Student: The site on this target, the bacterial UPF0102 protein KDI11_04510, features a methionine on a strand beside a helix. A nanobody meets both its side chain and its backbone.

The target is: MSRPVKEAAYQRGVAAEQVAARYLQRQGYKILEQRYKTRVGEIDLIVRRGEMLVFVEVKAHKDPESALYAVTPRTRRRIEAAAGQYLADHEEVCGFSMRFDVIVVPPESLAESLKEKRNLLGADRERLLHHLDNAWLSGQ

The starting nanobody is: QVQLVESGGGLVQAGGSLRLSCAASGFTYRPLQMAWYRQAPGKEREWVAAILTLTDTPKYADSVKGRFTISRDNAKNTVYLQMNSLKPEDTAVYYCYVPAVERYWGQGTQVTVSA

The predicted pose of the binder on its target:
Amino acid sequence: MSRPVKEAAYQRGVAAEQVAARYLQRQGYKILEQRYKTRVGEIDLIVRRGEMLVFVEVKAHKDPESALYAVTPRTRRRIEAAAGQYLADHEEVCGFSMRFDVIVVPPESLAESLKEKRNLLGADRERLLHHLDNAWLSGQ
Amino acid sequence: QVQLVESGGGLVQAGGSLRLSCAASGFTYRPLQMAWYRQAPGKEREWVAAILTLTDTPKYADSVKGRFTISRDNAKNTVYLQMNSLKPEDTAVYYCYVPAVERYWGQGTQVTVSA
């Protein structure tokens, strides 16, 4: 028995994270972690630029307002808990400023990952995404 | 407006103790960590201790482990640094620090440890 719908959704999530990671690298961020998992939560991407630490939630979604609603208070608390664990384990980033971002990757950016015949270059895919910096503050 | 106000510095003899306080106000959110840094004359500012606010987990620089204790009062949004067994090399201006989107620093409080 196969569940192709579940597998396709998982692959879209992985593809969206890869697009977001490349976008962030082009913006001068270093990727510290991908799919950082703890017992209390998980974070899609942890990146830094200088002494700025950014915890990133990636949403494969058509538009940014709907994507923000999908980052529920429960989801935010779990990301914040995982961020706390990361800080506990990584003294080298203690003292960095930090924020929580959302990156929204619309379906057009994922076409090649879904093996559609669209001639979109990597930079064009990144142009379609929405980077919502400082999308929420901890404890909200 | 965010304010960080330190208190508790002073002159103390080696082997003595001091307790520093930092009252944080004006935050509209919950910082993930609060920390103490220090700067001796002619030296760079160095990290001393931090407390992670979700779990109240303390972290310490090796030079102060076993002598200093960081703690927090959840209700007052105040962080403390209990400094025991003080040494002359602990002489510095001590700064409260809260890293968020902005980096917030207190004005500092002087700690002087005489031989």

How does it sit?

Tutor: All structures and outcomes here are computed predictions, not measurements. Numbering runs sequentially along each chain, not by an antibody scheme. The binder's CDR3 pairs with the backbone of that methionine, Met98. CDR2 lies against the target's helix at Glu80, Leu87 and Ala88, and CDR1 reaches its tail at Leu137 and Ser138.

Student: Every mutation is in the nanobody, made on the best design so far, the parent. What comes of glutamine 33 to isoleucine?

Tutor: Predicted binding is stronger, and this becomes the parent. In CDR1, Gln33 touches the target's Met98, whereas Ile33 rests against Leu87 and Cys94. Such a nonpolar patch probably suits a hydrocarbon better than an amide.

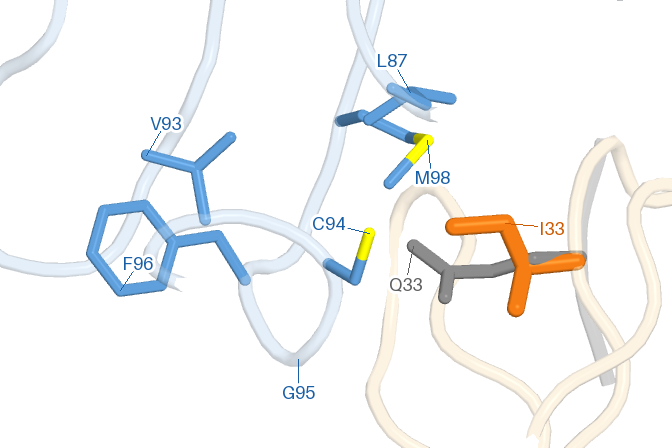
Glutamine 33 to isoleucine near the target's Leu87, Cys94 and Met98, with the old side chain gray, the new one orange and target residues blue. Here and below, any dashes link polar atoms that lie close in one sampled model; the discussion ignores those that don't recur across predictions.

Student: And tyrosine 29 to aspartate, also in CDR1?

Tutor: Predicted binding is about the same, so the parent stays. Both residues touch the target's Leu137, which suggests an aromatic ring is optional here.

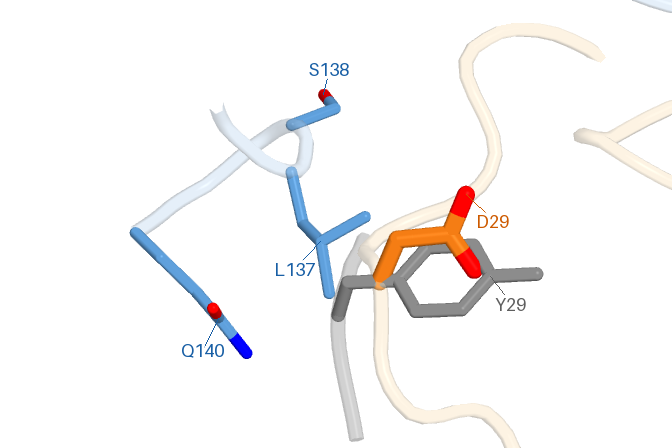
Tyrosine 29 to aspartate beside the target's Leu137, Ser138 and Gln140.

Student: What about leucine 52 to isoleucine, in CDR2?

Tutor: That is a predicted gain, and it is carried forward. Ile52 keeps the contacts with the target's Leu87 and Ala88 and adds Gly84. Glycine leaves a hollow on a helix face, which a side chain branching nearer its backbone may fill better.

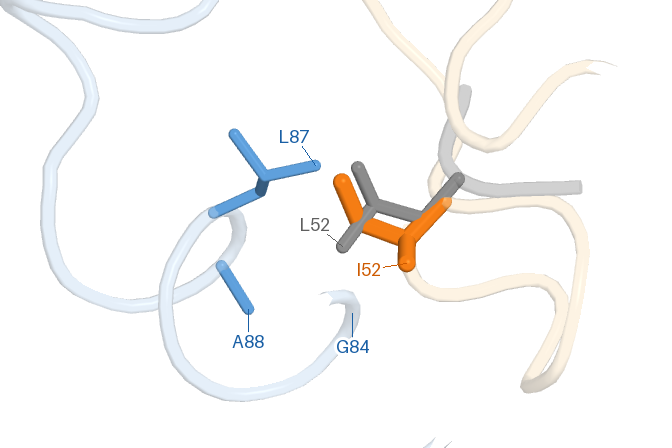
Leucine 52 to isoleucine against the target's Gly84, Leu87 and Ala88.

Student: How does tyrosine 97 to leucine fare, in CDR3?

Tutor: Predicted binding strengthens, so Leu97 joins the parent. It still touches the target's Gly95 but gives up tyrosine's hydrogen bond to that backbone. The binder's Arg103 now bonds there, and its Val101 gains a backbone hydrogen bond with the target's Ser97. Losing the hydroxyl may let the loop settle better along the strand.

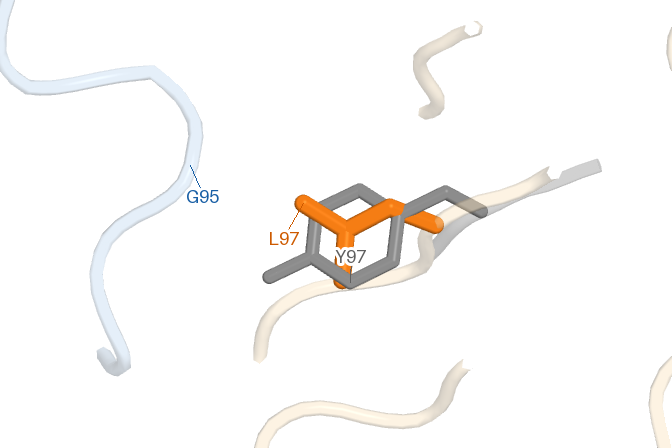
Tyrosine 97 to leucine next to the target's Gly95.

Student: Suppose a candidate combines leucine 32 to valine, leucine 97 to valine and proline 99 to phenylalanine?

Tutor: A large predicted loss follows, and it is dropped. In the parent, Leu32 sits among the target's Leu87, Met98, Phe100 and Ser138, Leu97 meets Gly95, and Pro99 meets Met98. The candidate has no reliable placement, so there are no new contacts to read, and no single mutation can be blamed.

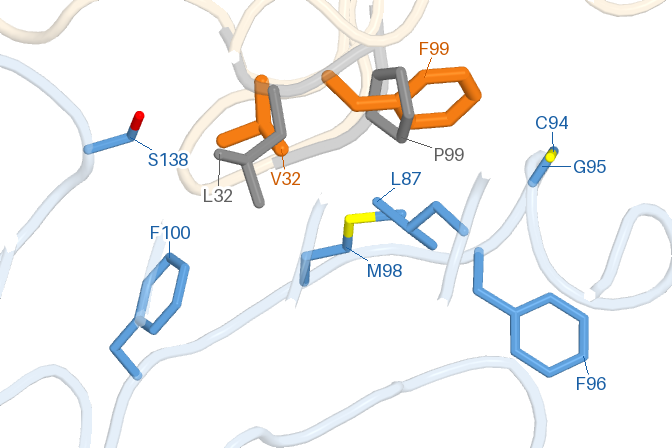
Leucine 32 to valine and proline 99 to phenylalanine, with the target's Leu87, Gly95, Met98 and Phe100.

Student: Threonine 57 to isoleucine, in CDR2?

Tutor: Predicted binding hardly moves, and Thr57 stays. Neither residue makes lasting contact with the target, so the extra hydrocarbon seems to have nothing to cover.

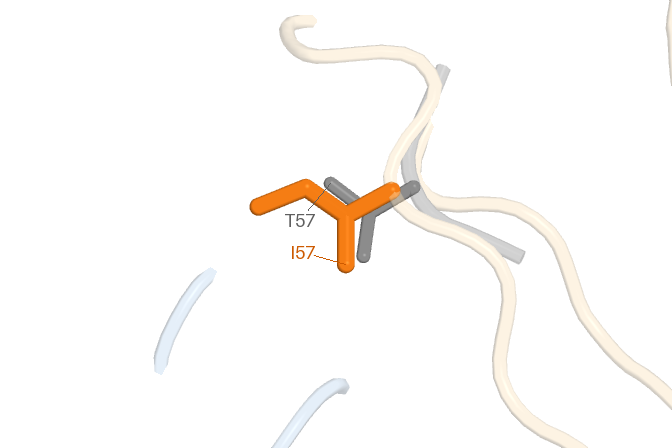
Threonine 57 to isoleucine, with no target residue near enough to draw.

Student: What of threonine 28 to serine, isoleucine 33 to tryptophan and leucine 54 to glutamate together?

Tutor: Predicted binding is much weaker, and none is kept. Ser28 preserves a backbone hydrogen bond with the target's Gln140. Trp33 touches Leu87 and Cys94 but loses Met98, which Ile33 reaches in this parent, and Glu54 loses leucine's contact with Ala81. Tryptophan may crowd the patch, or glutamate may be repelled by the target's Glu80, but the effects cannot be separated.

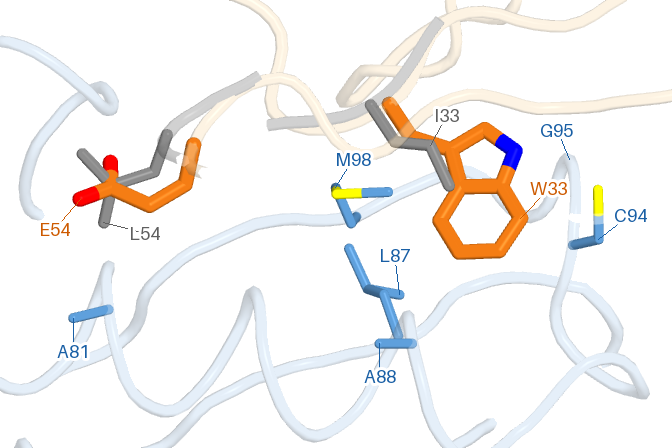
Isoleucine 33 to tryptophan and leucine 54 to glutamate near the target's Ala81, Leu87, Cys94 and Met98.

Student: And tyrosine 29 to phenylalanine, leucine 32 to methionine and arginine 103 to lysine?

Tutor: Together they give a predicted gain and form the new parent. Phe29 stays on the target's Leu137. Met32 keeps leucine's partners and extends to Glu80 and Ala83. Lys103 retains the salt bridge to Glu51 and the bond to Gly95, and adds contact with Phe96. Flexible methionine plausibly fills the pocket between helix and strand better, though the credit belongs to the set.

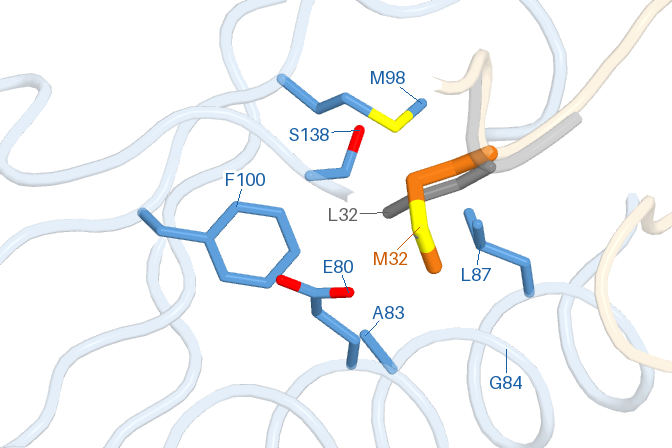
Leucine 32 to methionine among the target's Glu80, Ala83, Leu87, Met98 and Phe100.

Student: Does threonine 28 to lysine change anything?

Tutor: The prediction is essentially level, so the parent stands. Both residues make the backbone hydrogen bond with the target's Gln140, and the new charge finds no partner.

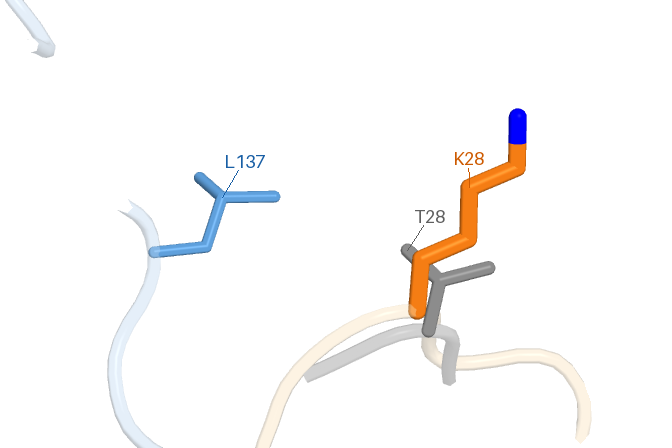
Threonine 28 to lysine near the target's Leu137.

Student: How about proline 99 to methionine?

Tutor: It brings a large predicted loss and is discarded. Pro99 lies against the target's Met98, while Met99 touches Gly95 instead. Proline's ring restricts the backbone, so it may hold the neighboring Ala100 and Val101 in shape for strand pairing.

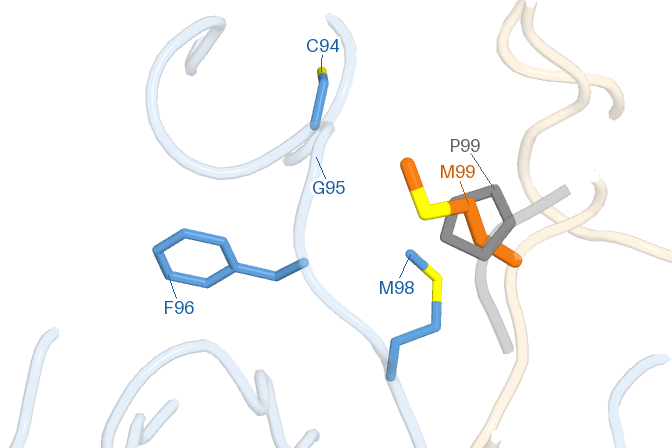
Proline 99 to methionine beside the target's Gly95 and Met98.

Student: Arginine 30 to histidine, in CDR1?

Tutor: There is no clear predicted change, and Arg30 remains. Histidine loses the salt bridge to the target's Glu80 but keeps the backbone hydrogen bonds with Ser138 and the contact with Gly139. The salt bridge therefore seems dispensable.

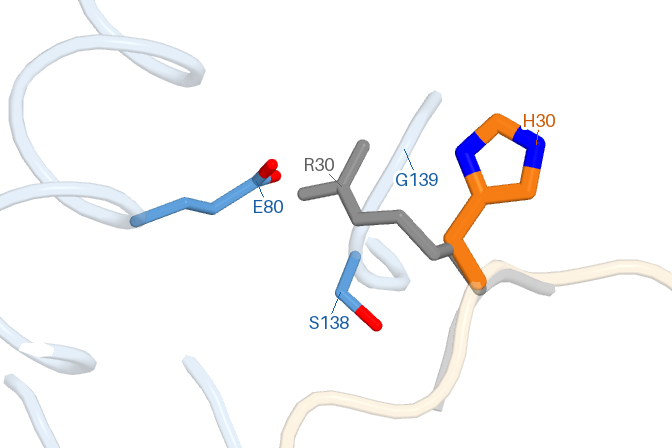
Arginine 30 to histidine with the target's Glu80, Ser138 and Gly139.

Student: And its neighbor, proline 31 to glycine?

Tutor: Predicted binding is far weaker, so Pro31 stays. It only grazes the target's Ser138, yet the glycine candidate cannot be placed with confidence. Contacts do not explain that. Glycine may loosen the loop that positions the binder's Arg30 and Met32.

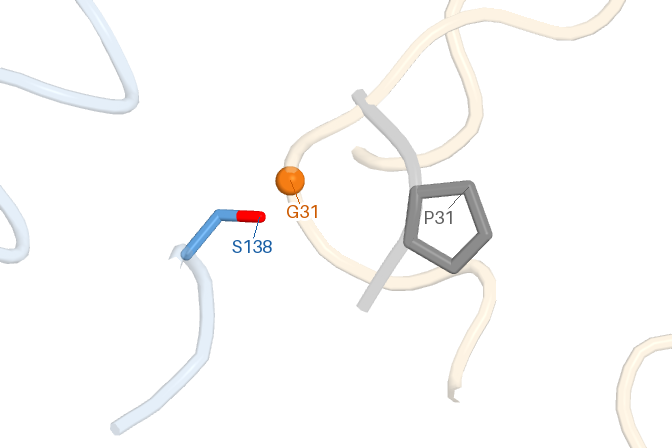
Proline 31 to glycine near the target's Ser138, with the variant laid onto the parent's pose.

Student: What happens with leucine 54 to glycine?

Tutor: Predicted binding holds steady, and the parent is retained. Leu54 leans on the target's Glu80, while glycine makes no lasting contact. That packing apparently contributes little.

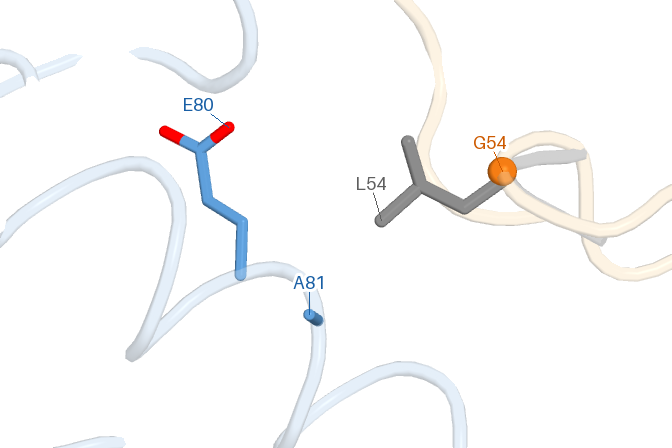
Leucine 54 to glycine by the target's Glu80 and Ala81.

Student: Consider methionine 32 to phenylalanine, valine 101 to threonine and lysine 103 to glutamine.

Tutor: The predicted loss is large, and the candidate is set aside. Phe32 gains the target's Gly84 but loses Met98. Thr101 still pairs with Met98 but loses the bond to Ser97. Neutral Gln103 keeps the bond to Gly95, without the Glu51 salt bridge or the Phe96 contact. Any of these could contribute.

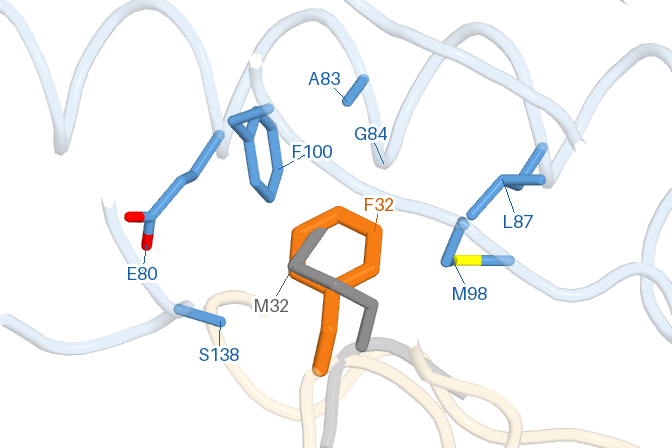
Methionine 32 to phenylalanine amid the target's Gly84, Leu87, Met98 and Phe100.

Student: Leucine 97 to phenylalanine?

Tutor: Predicted binding is comparable, and Leu97 stays. Leucine only brushes the target's Gly95 in this parent, and phenylalanine rests on it more fully. Since a ring is tolerated, tyrosine's earlier drawback may be its hydroxyl more than its bulk.

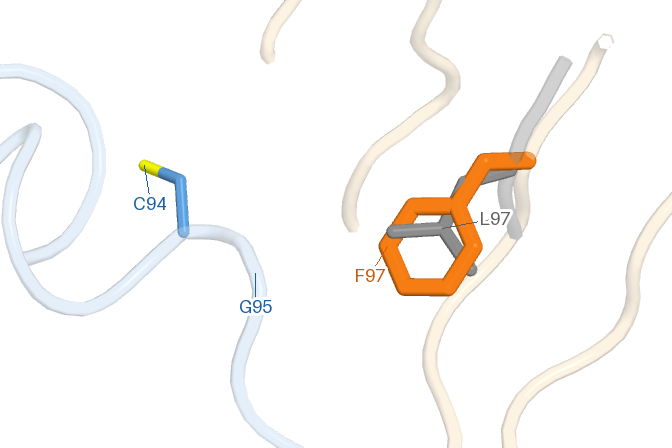
Leucine 97 to phenylalanine near the target's Cys94 and Gly95.

Student: What about lysine 59 to isoleucine, in CDR2?

Tutor: It is a predicted tie, leaving the parent in place. Lys59 hydrogen-bonds to the backbone of the target's Ala88, and Ile59 makes a nonpolar contact with the same residue. The exchange appears roughly even.

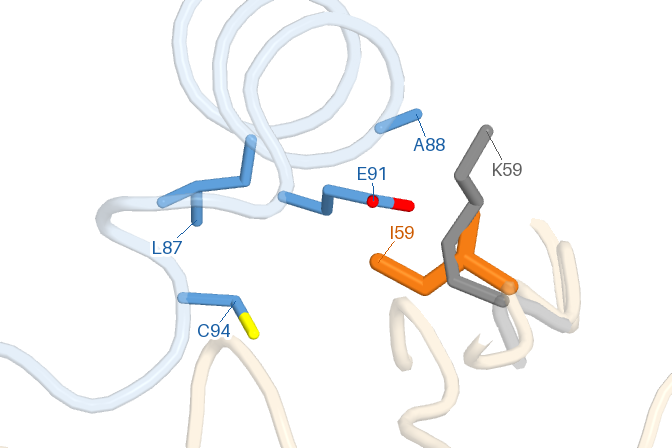
Lysine 59 to isoleucine near the target's Ala88 and Glu91.

Student: And isoleucine 52 to leucine, leucine 54 to glutamine and leucine 97 to glycine?

Tutor: Predicted binding is weaker, so these are not kept. Leu52 loses the target's Gly84, Gln54 trades packing on Glu80 for a hydrogen bond to its backbone, and Gly97 leaves Gly95. Undoing the earlier gain at position 52 is a plausible cause, though the other mutations may share in it.

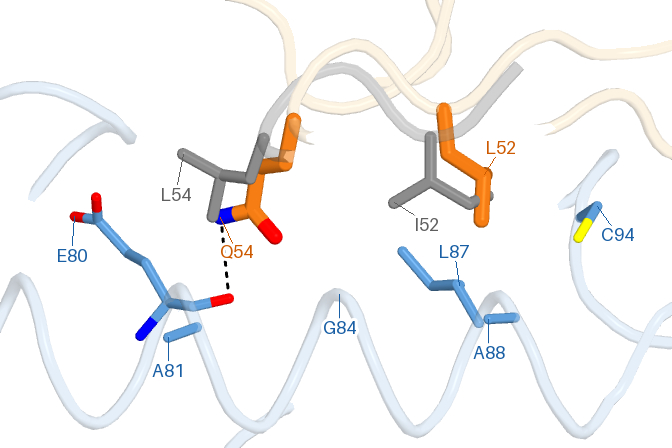
Isoleucine 52 to leucine and leucine 54 to glutamine along the target's Glu80, Gly84, Leu87 and Ala88.

Student: What does methionine 32 to phenylalanine do alone?

Tutor: Predicted binding falls sharply, and Met32 stays. Phe32 keeps most of methionine's partners but here loses the target's Phe100. A rigid ring probably fits this pocket poorly compared with leucine or methionine. This mutation could by itself account for the loss in the earlier combination containing it.

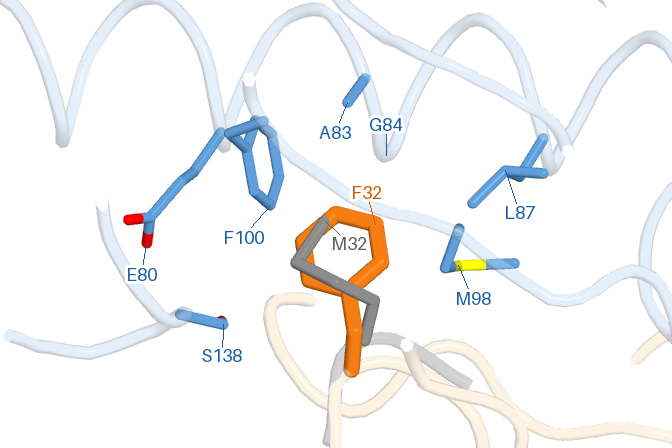
Methionine 32 to phenylalanine with the target's Ala83, Leu87, Met98 and Phe100.

Student: Which design comes out best overall?

Tutor: The parent carrying Phe29, Met32, Ile33, Ile52, Leu97 and Lys103. Its predicted binding is much stronger than the starting nanobody's, and its interface is modelled with confidence.

Its sequence is: QVQLVESGGGLVQAGGSLRLSCAASGFTFRPMIMAWYRQAPGKEREWVAAIITLTDTPKYADSVKGRFTISRDNAKNTVYLQMNSLKPEDTAVYYCLVPAVEKYWGQGTQVTVSA

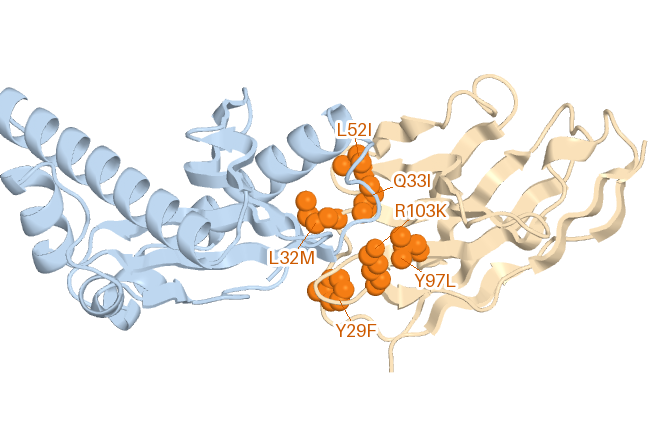
The final complex, with the target pale blue, the binder pale orange and side chains that differ from the start as orange spheres.

Student: So what does this target want from a binder?

Tutor: The predictions favor nonpolar side chains of the right shape: flexible methionine at binder position 32, in the pocket by the target's Leu87, Met98 and Phe100, isoleucine at 33 by Cys94, and isoleucine at 52 over Gly84. Position 97 does well with leucine or phenylalanine.

Backbone hydrogen bonds anchor the binder's Arg30 to the target's Ser138, and its Ala100 and Val101 to Met98. The binder's Pro31 and Pro99 appear to support that geometry. A positive charge at 103 complements the target's Glu51, though its worth is never isolated. Binder positions 28, 29, 30, 54, 57 and 59 each tolerate the single mutation tried.

The predictions argue against phenylalanine at 32, tyrosine at 97 and replacing either proline, and, less certainly, against tryptophan at 33 or glutamate at 54.